The target is a pentacotripeptide-repeat region of a PRORP domain-containing protein from cotton (Gossypium): MLKGLCKTGNTGRAVRFLRLMESRGYEPNIVAYNTILDCLCKNGLLKEALDLFSEVKVKGIRPDIFTYTCLIHGMCFGPAGGGNKAFE

The starting binder is a 120-residue nanobody: QVQLQESGGGLVQAGGSLRLSCAASGRTSSIKPMAWFRQTPGKEREFVAAIRLSDGRTLYADSVKGRLTISRGNAKNTVSLQMNVLKPDDTAVYYCAAFSLEGSVPPSYWGQGTQVTVSS

The two are predicted to dock like this:
Amino acid sequence: MLKGLCKTGNTGRAVRFLRLMESRGYEPNIVAYNTILDCLCKNGLLKEALDLFSEVKVKGIRPDIFTYTCLIHGMCFGPAGGGNKAFE
Amino acid sequence: QVQLQESGGGLVQAGGSLRLSCAASGRTSSIKPMAWFRQTPGKEREFVAAIRLSDGRTLYADSVKGRLTISRGNAKNTVSLQMNVLKPDDTAVYYCAAFSLEGSVPPSYWGQGTQVTVSS
Repeated sequence: MLKGLCKTGNTGRAVRFLRLMESRGYEPNIVAYNTILDCLCKNGLLKEALDLFSEVKVKGIRPDIFTYTCLIHGMCFGPAGGGNKAFE
Repeated sequence: QVQLQESGGGLVQAGGSLRLSCAASGRTSSIKPMAWFRQTPGKEREFVAAIRLSDGRTLYADSVKGRLTISRGNAKNTVSLQMNVLKPDDTAVYYCAAFSLEGSVPPSYWGQGTQVTVSS
């Protein structure tokens, strides 16, 4: 489900699906977060990706190598990523 | 192809400092960020720090913030990792990585790694 929504560019729907899971008592793991982060970064939505990454950290979920690889790839999509002051 | 060469590893006492360097050569014009990762025996490779070469913007893992500093080196397509107040837990093989926008999937390039050993 999440991967399908991300591949079609439905990033907003993917995030809403994650929130629905949480509201139904499901606790997303790092794999679910990484899937959304990868989607956001590949679609050039670095600010949104960084916001979600902040949430991962606040919840005490430990980022892994895939988490950081997604964010690093987001840096590759040009100066739009440079406008997000929260990145540092 | 891109080749990455790390240098600066070695043995150091706890509380000491080391400075690692990594130079990229080859088809480097497409490289955007460079990064450091590390790996301890029996554990997965762990992100340390990344820097965007164009403007020096950085990203750090929480575990190293404040002690390890990534910066652009003196030479083009060179980065360094300043490692201060080293602890035995910092003992690892440190890998340089480079990221570019090539083809259908952005490839990442890895160096061979340099050993850092922190004695108590």

The site lies mainly in the target's C-terminal half, where helices bearing many nonpolar side chains lead into a glycine-rich loop, Gly78 to Glu88. Residues are numbered sequentially along each chain, not by an antibody scheme. All structures and binding outcomes here are computed predictions, and none has been measured. Each mutant is made from and compared with the parent sequence, the best design so far, which is replaced only when a mutant improves on it. The starting nanobody has no reliably modelled position on the target.

## Mutant 1: R57K

R57K, in CDR2, leaves predicted binding about the same. One long, positively charged side chain replaces another, and neither version can be placed on the target with confidence.

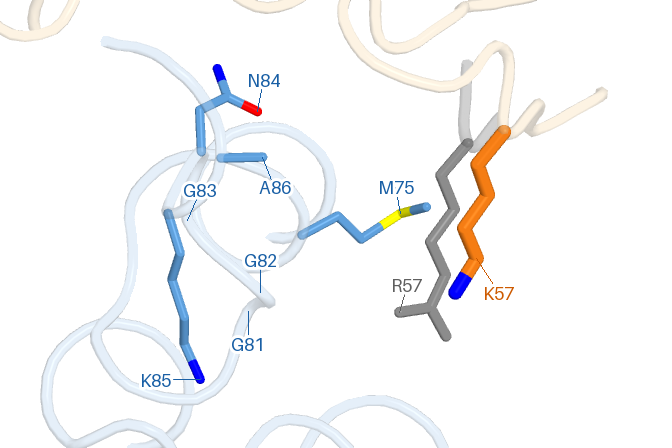
R57K near target Met75 and Gly81 to Ala86, with the old side chain gray, the new one orange and target residues blue. These views use one predicted model apiece and draw its polar contacts as dashes; a bond that most other predictions lack is treated as absent in the text.

## Mutant 2: L59T

With L59T, also in CDR2, the nanobody is predicted to bind worse. Threonine is shorter and more polar than leucine, but both complexes are too uncertain to tie the loss to a contact.

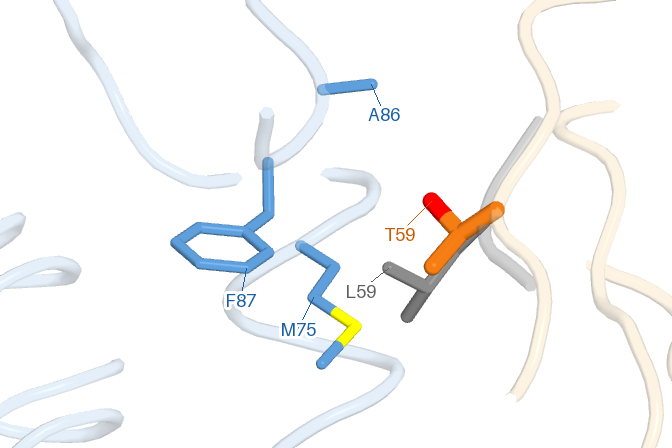
L59T near target Met75, Ala86 and Phe87, with the old binder laid onto the new pose.

## Mutant 3: L101F

The CDR3 change L101F makes little difference to predicted binding. The model now places the new ring against target Cys76 and Phe77, but this plausible nonpolar contact brings no clear gain, and Leu101 stays.

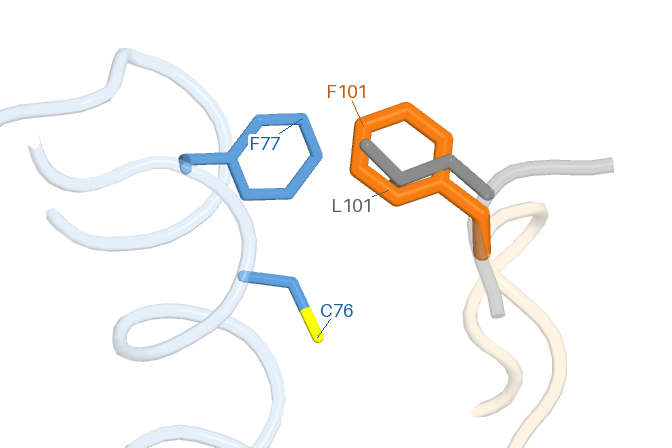
L101F beside target Cys76 and Phe77.

## Mutant 4: R57F

Predicted binding is far stronger with R57F. Where the arginine had no dependable placement, the phenylalanine rests on target Leu50 and Met75. Since lysine made no difference, the likely explanation is that this nonpolar patch prefers a hydrophobic side chain to a charged one. This mutant becomes the parent sequence.

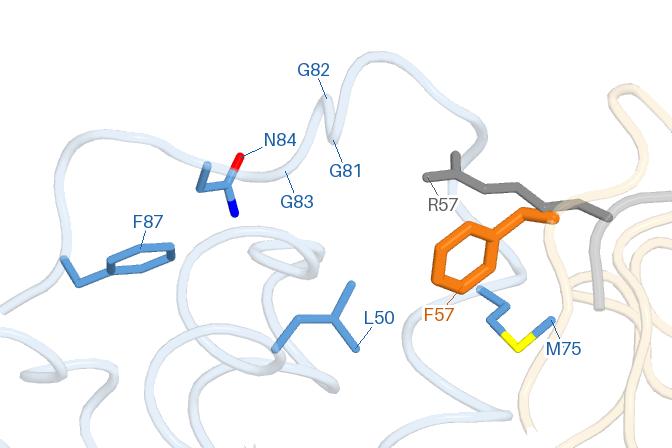
R57F with target Leu50, Met75, Gly81 to Asn84 and Phe87.

## Mutant 5: L59N

The L59N mutant is predicted to bind far worse. In the parent sequence, Leu59 lies against target Tyr68 and Leu71, whereas with asparagine the nanobody loses its well-defined placement. A small polar amide probably cannot replace leucine on this surface, consistent with the earlier loss from threonine.

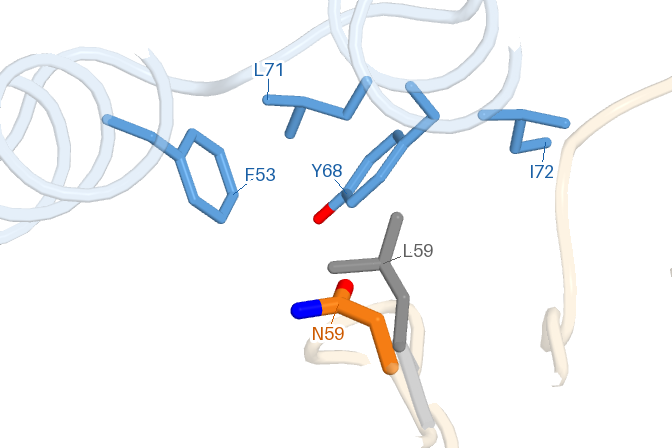
L59N laid onto the earlier design's pose, near target Phe53, Tyr68, Leu71 and Ile72.

## Mutant 6: P33V, S54W and S104G

Together, P33V, S54W and S104G strengthen predicted binding, and all three enter the parent sequence. In CDR1, Val33 meets target Ile72, Met75 and Cys76, as proline did. In CDR2, Trp54 packs against target Pro79, which serine only grazed. Position 104 in CDR3 has no consistent contact before or after, and binder Ala50 loses its contact with target Met75. An aromatic ring against proline is an attractive explanation, although this mutant cannot separate the three changes.

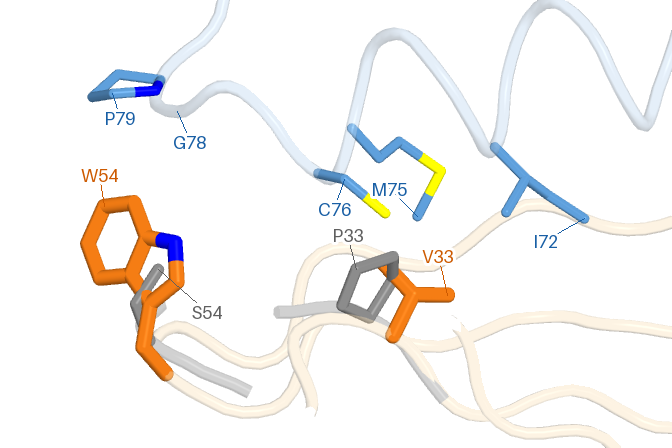
P33V and S54W with target Ile72, Met75, Cys76, Gly78 and Pro79.

## Mutant 7: F57M

Predicted binding holds roughly steady with F57M. The nanobody shifts, and methionine keeps the contact with target Met75 while exchanging target Leu50 for Leu46. A sizeable hydrophobic side chain seems to suffice here, aromatic or not. Phe57 is retained.

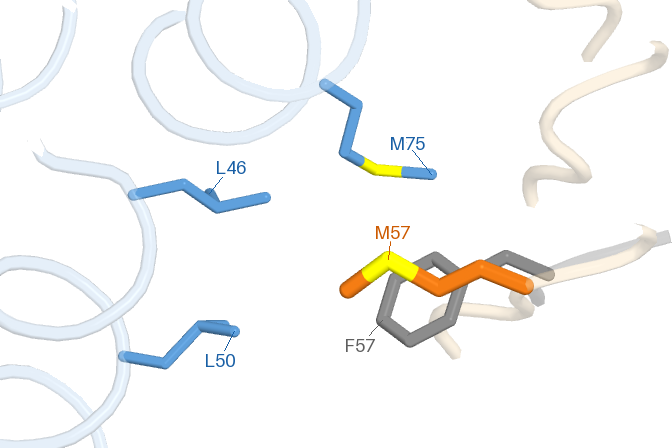
F57M with target Leu46, Leu50 and Met75.

## Mutant 8: R52N

R52N, in CDR2, weakens predicted binding. Binder Arg52 hydrogen-bonds to the backbone of target Met75 and Gly78 and also lies along Met75. Asparagine keeps only the hydrogen bond to Met75, suggesting that arginine's reach and multiple donors matter where the helix gives way to the loop.

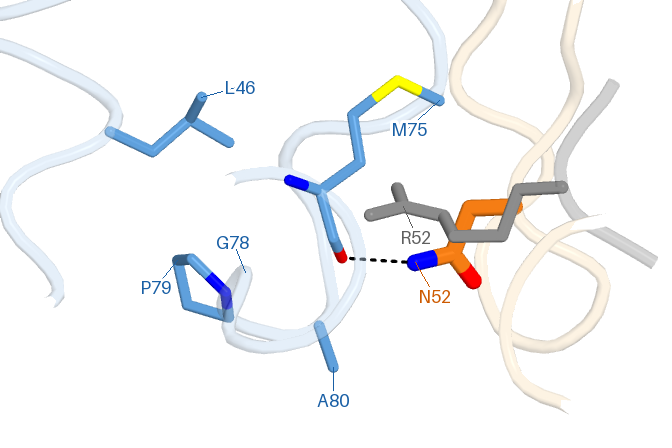
R52N with target Leu46, Met75 and Gly78 to Ala80.

## Mutant 9: L101I

The L101I mutant is predicted to bind about as well as the parent sequence. Leucine touches target Phe77, while isoleucine reaches Cys76 too, and binder Pro106 also comes against Phe77. As with phenylalanine earlier, a different hydrophobic shape offers no clear advantage.

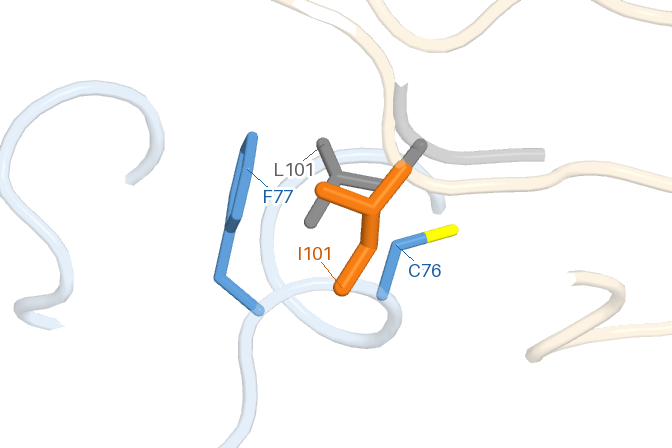
L101I beside target Cys76 and Phe77.

## Mutant 10: V33P, P106T and P107Y

Combining V33P, P106T and P107Y leaves predicted binding essentially unchanged. Pro33 keeps target Met75 and Cys76 but loses Ile72, while binder Ala50 regains Met75. In CDR3, Thr106 keeps target His73 but loses Cys76, and neither residue at 107 makes a lasting contact. Unless opposing effects cancel, valine at 33 is dispensable.

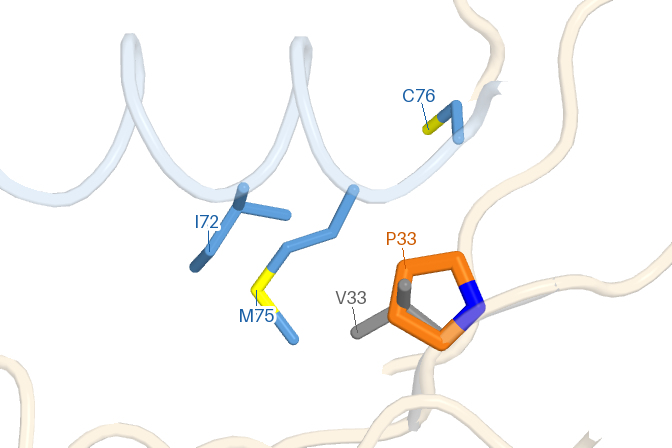
V33P near target Ile72, Met75 and Cys76, with the old binder laid onto the new pose.

## Mutant 11: A35D

Predicted binding is weaker with the CDR1 change A35D. Both side chains only brush target Ile72, so the contacts do not explain the loss. One possibility is the cost of shielding a carboxylate from water in nonpolar surroundings.

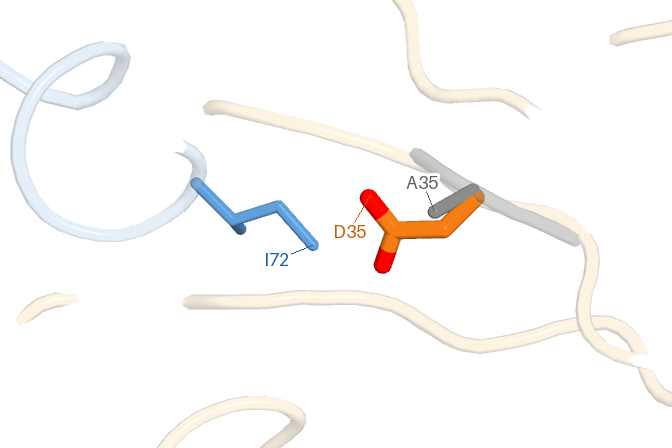
A35D beside target Ile72.

## Mutant 12: K32L, F57W and L101F

The mutant carrying K32L, F57W and L101F is predicted to bind worse. Position 32 in CDR1 still touches target Cys76, and position 101 still touches target Phe77. Trp57 adds target Leu46 and Gly81 to Leu50 and Met75, but binder Val33 loses Met75. Tryptophan may crowd the patch, or the loss of lysine may be costly; L101F was neutral alone, though in an earlier background.

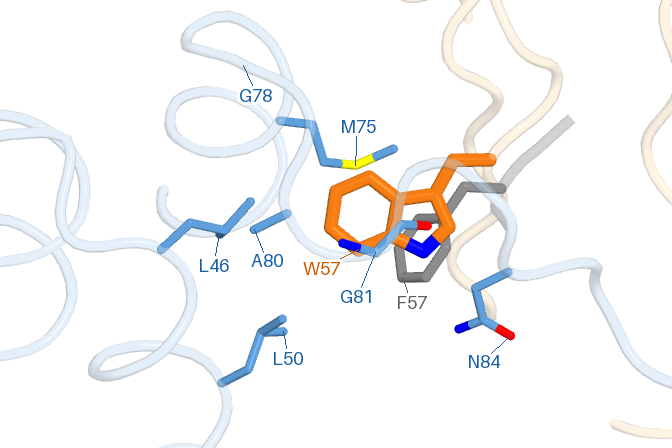
F57W with target Leu46, Leu50, Met75 and nearby loop residues, including Gly81.

## Mutant 13: L59K

L59K gives weaker predicted binding. Leucine sits against target Tyr68, Leu71 and Met75, whereas lysine only skims Leu50 and Met75. The nanobody shifts: its Phe57 loses target Leu50 and gains Lys85, and its Phe37 and Phe99 reach target Thr69. These new contacts apparently fail to offset replacing a well-seated hydrophobic group with a charge.

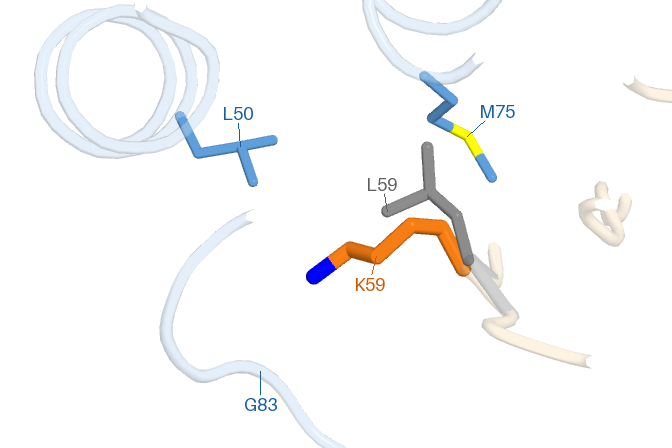
L59K near target Leu50, Met75 and Gly83, with the old binder laid onto the new pose.

## Mutant 14: F57G, L59F and G104Y

With F57G, L59F and G104Y, predicted binding is far weaker. Gly57 loses target Leu50 and scarcely reaches Met75, while Phe59 keeps target Leu71 and Met75 but trades Tyr68 for Leu50. Tyr104 makes only glancing contact with target Lys7 and Lys42. The complex shifts, bringing binder Phe99 to target Thr69 and binder Trp110 to target Ile65. Removing the side chain at 57 is a likely cause, but the other changes may contribute.

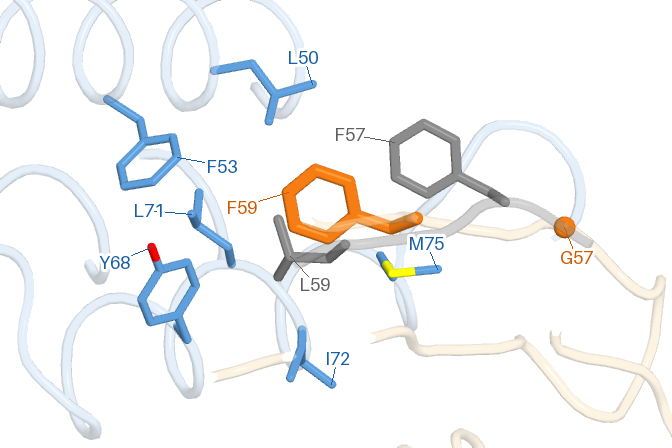
L59F and F57G with target Leu50, Phe53, Tyr68, Leu71, Ile72 and Met75.

## Mutant 15: K32R, V33P and W54S

K32R, V33P and W54S yield a nanobody predicted to bind far worse. Arg32 keeps target Cys76, and Pro33 keeps target Ile72, Met75 and Cys76, but Ser54 gives up the contact with target Pro79. Because Pro33 was tolerated in mutant 10, suspicion falls on the loss of tryptophan, although this mutant does not exclude K32R.

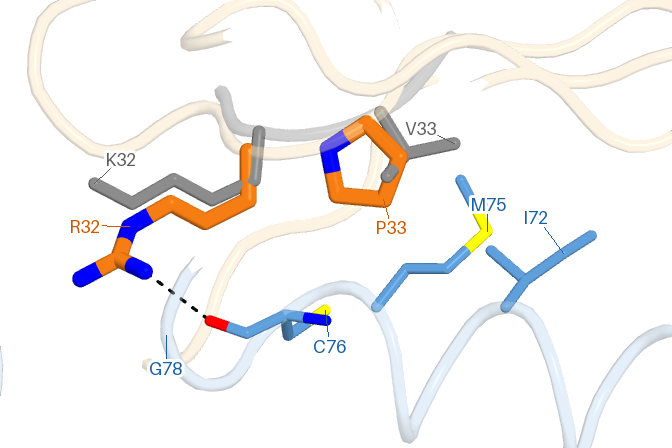
V33P and K32R with target Ile72, Met75, Cys76 and Gly78.

## Mutant 16: R52V

R52V makes predicted binding far weaker. The hydrogen bonds to the backbone of target Met75 and Gly78 disappear, and the nanobody adopts a different pose, with valine against target Tyr68 and Ile72. Valine has no side-chain donor and fares worse than asparagine, which suggests that hydrogen bonding here helps orient the binder.

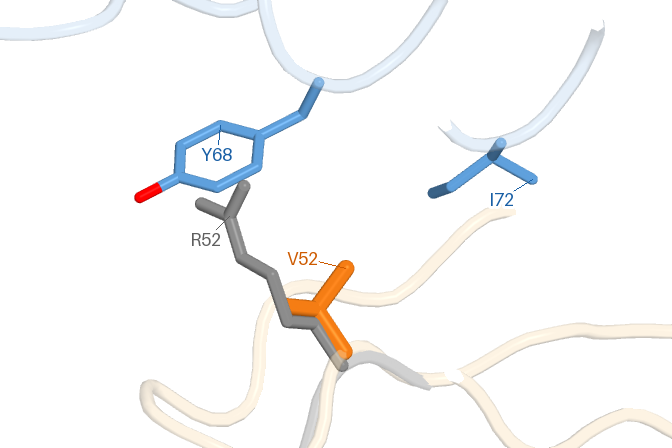
R52V near target Tyr68 and Ile72, with the old binder laid onto the new pose.

## Mutant 17: L59D

The nanobody is predicted to bind far worse with L59D. Aspartate leaves target Tyr68, Leu71 and Met75 for Phe87. As the complex rearranges, binder Phe47, Asp62 and Phe99 pick up target Phe87, Glu88 and Thr69 respectively, while binder Phe57 loses target Leu50. Both charges and two neutral polar residues have now done worse at 59, pointing to a need for hydrophobicity.

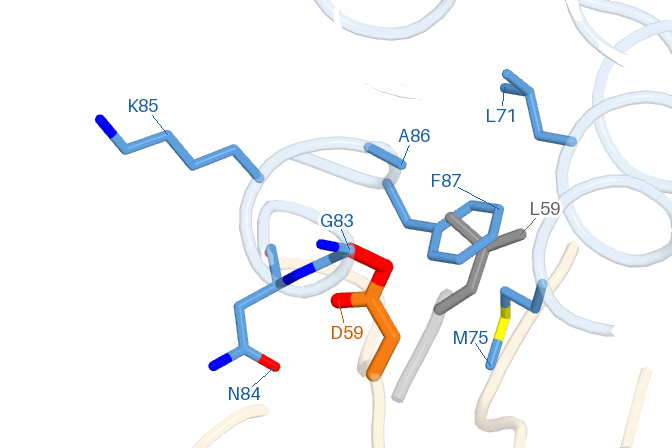
L59D with target Leu71, Met75 and Gly83 to Phe87.

## Mutant 18: K32R

On its own, K32R has little effect on predicted binding. In a shifted pose, arginine keeps lysine's contact with target Cys76 and adds a hydrogen bond to its backbone, without evident benefit. Lys32 stays, and the result supports the inference that W54S drove the loss in mutant 15.

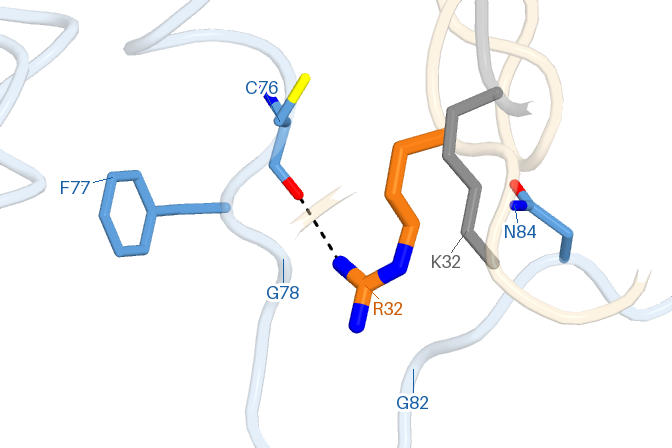
K32R with target Cys76, Phe77, Gly78, Gly82 and Asn84.

## Mutant 19: P106L

Predicted binding is stronger with the CDR3 change P106L, which joins the parent sequence. Proline lay against target His73 and Cys76, yet leucine has no persistent target contact, so local packing does not explain the gain. Elsewhere, binder Phe37, Arg52 and Phe57 gain packing against target Thr69, Gly78 and Ala86 respectively. Leucine may let the nanobody settle differently, though simply removing proline seems insufficient, since the mutant containing P106T showed no gain.

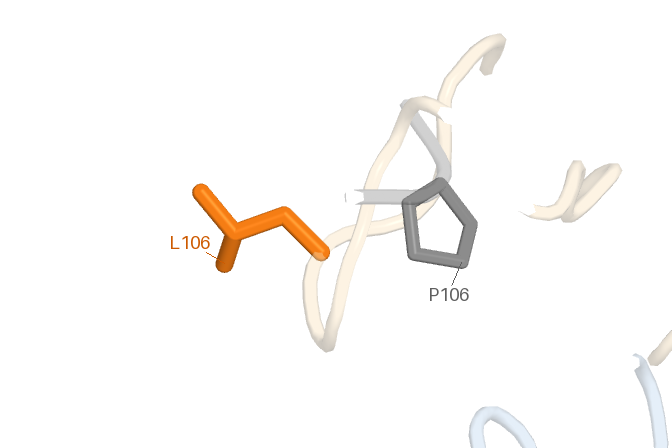
P106L, with the old binder laid onto the new pose and no target residue close enough to draw.

## The resulting design

The best design is mutant 19, which carries P33V, S54W, R57F, S104G and P106L. Its interface is confidently modelled, and it is predicted to bind far better than the starting nanobody.

Its sequence is: QVQLQESGGGLVQAGGSLRLSCAASGRTSSIKVMAWFRQTPGKEREFVAAIRLWDGFTLYADSVKGRLTISRGNAKNTVSLQMNVLKPDDTAVYYCAAFSLEGGVLPSYWGQGTQVTVSS

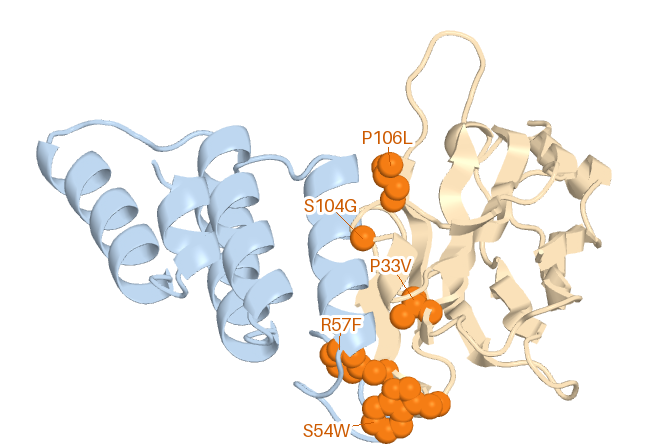
The whole final complex, with the target pale blue, the binder pale orange and side chains that differ from the start as orange spheres.

The predictions favor a binder that covers the target's nonpolar helical surface and hydrogen-bonds to the backbone of the adjoining loop. In the final model, binder Phe37, Phe47, Phe99 and Val105 line the target helix from Ile65 to His73. Binder Asp55 bonds to the backbone of target Gly83, the backbone of binder Thr58 pairs with that of target Lys85 and Phe87, and binder Asp62 forms a salt bridge with target Lys57. These positions were never varied, so their importance is untested.

The clearest preferences lie in CDR2. Position 57 favors a sizeable hydrophobic residue, phenylalanine or methionine, against target Met75 and a neighboring leucine. Position 59 favors leucine against target Tyr68, Leu71 and Met75. Position 52 favors arginine, which reaches the backbone at the helix end, and position 54 appears to favor tryptophan against target Pro79, though that evidence comes from combined changes. Outside CDR2, leucine helps at 106, apparently indirectly, while 32 accepts lysine or arginine and 101 accepts several hydrophobic shapes.

The predictions argue against polar or charged residues at 59, shorter replacements for Arg52, a positive charge at 57 and aspartate at 35. Less certainly, they also argue against trimming position 54 to serine or position 57 to glycine.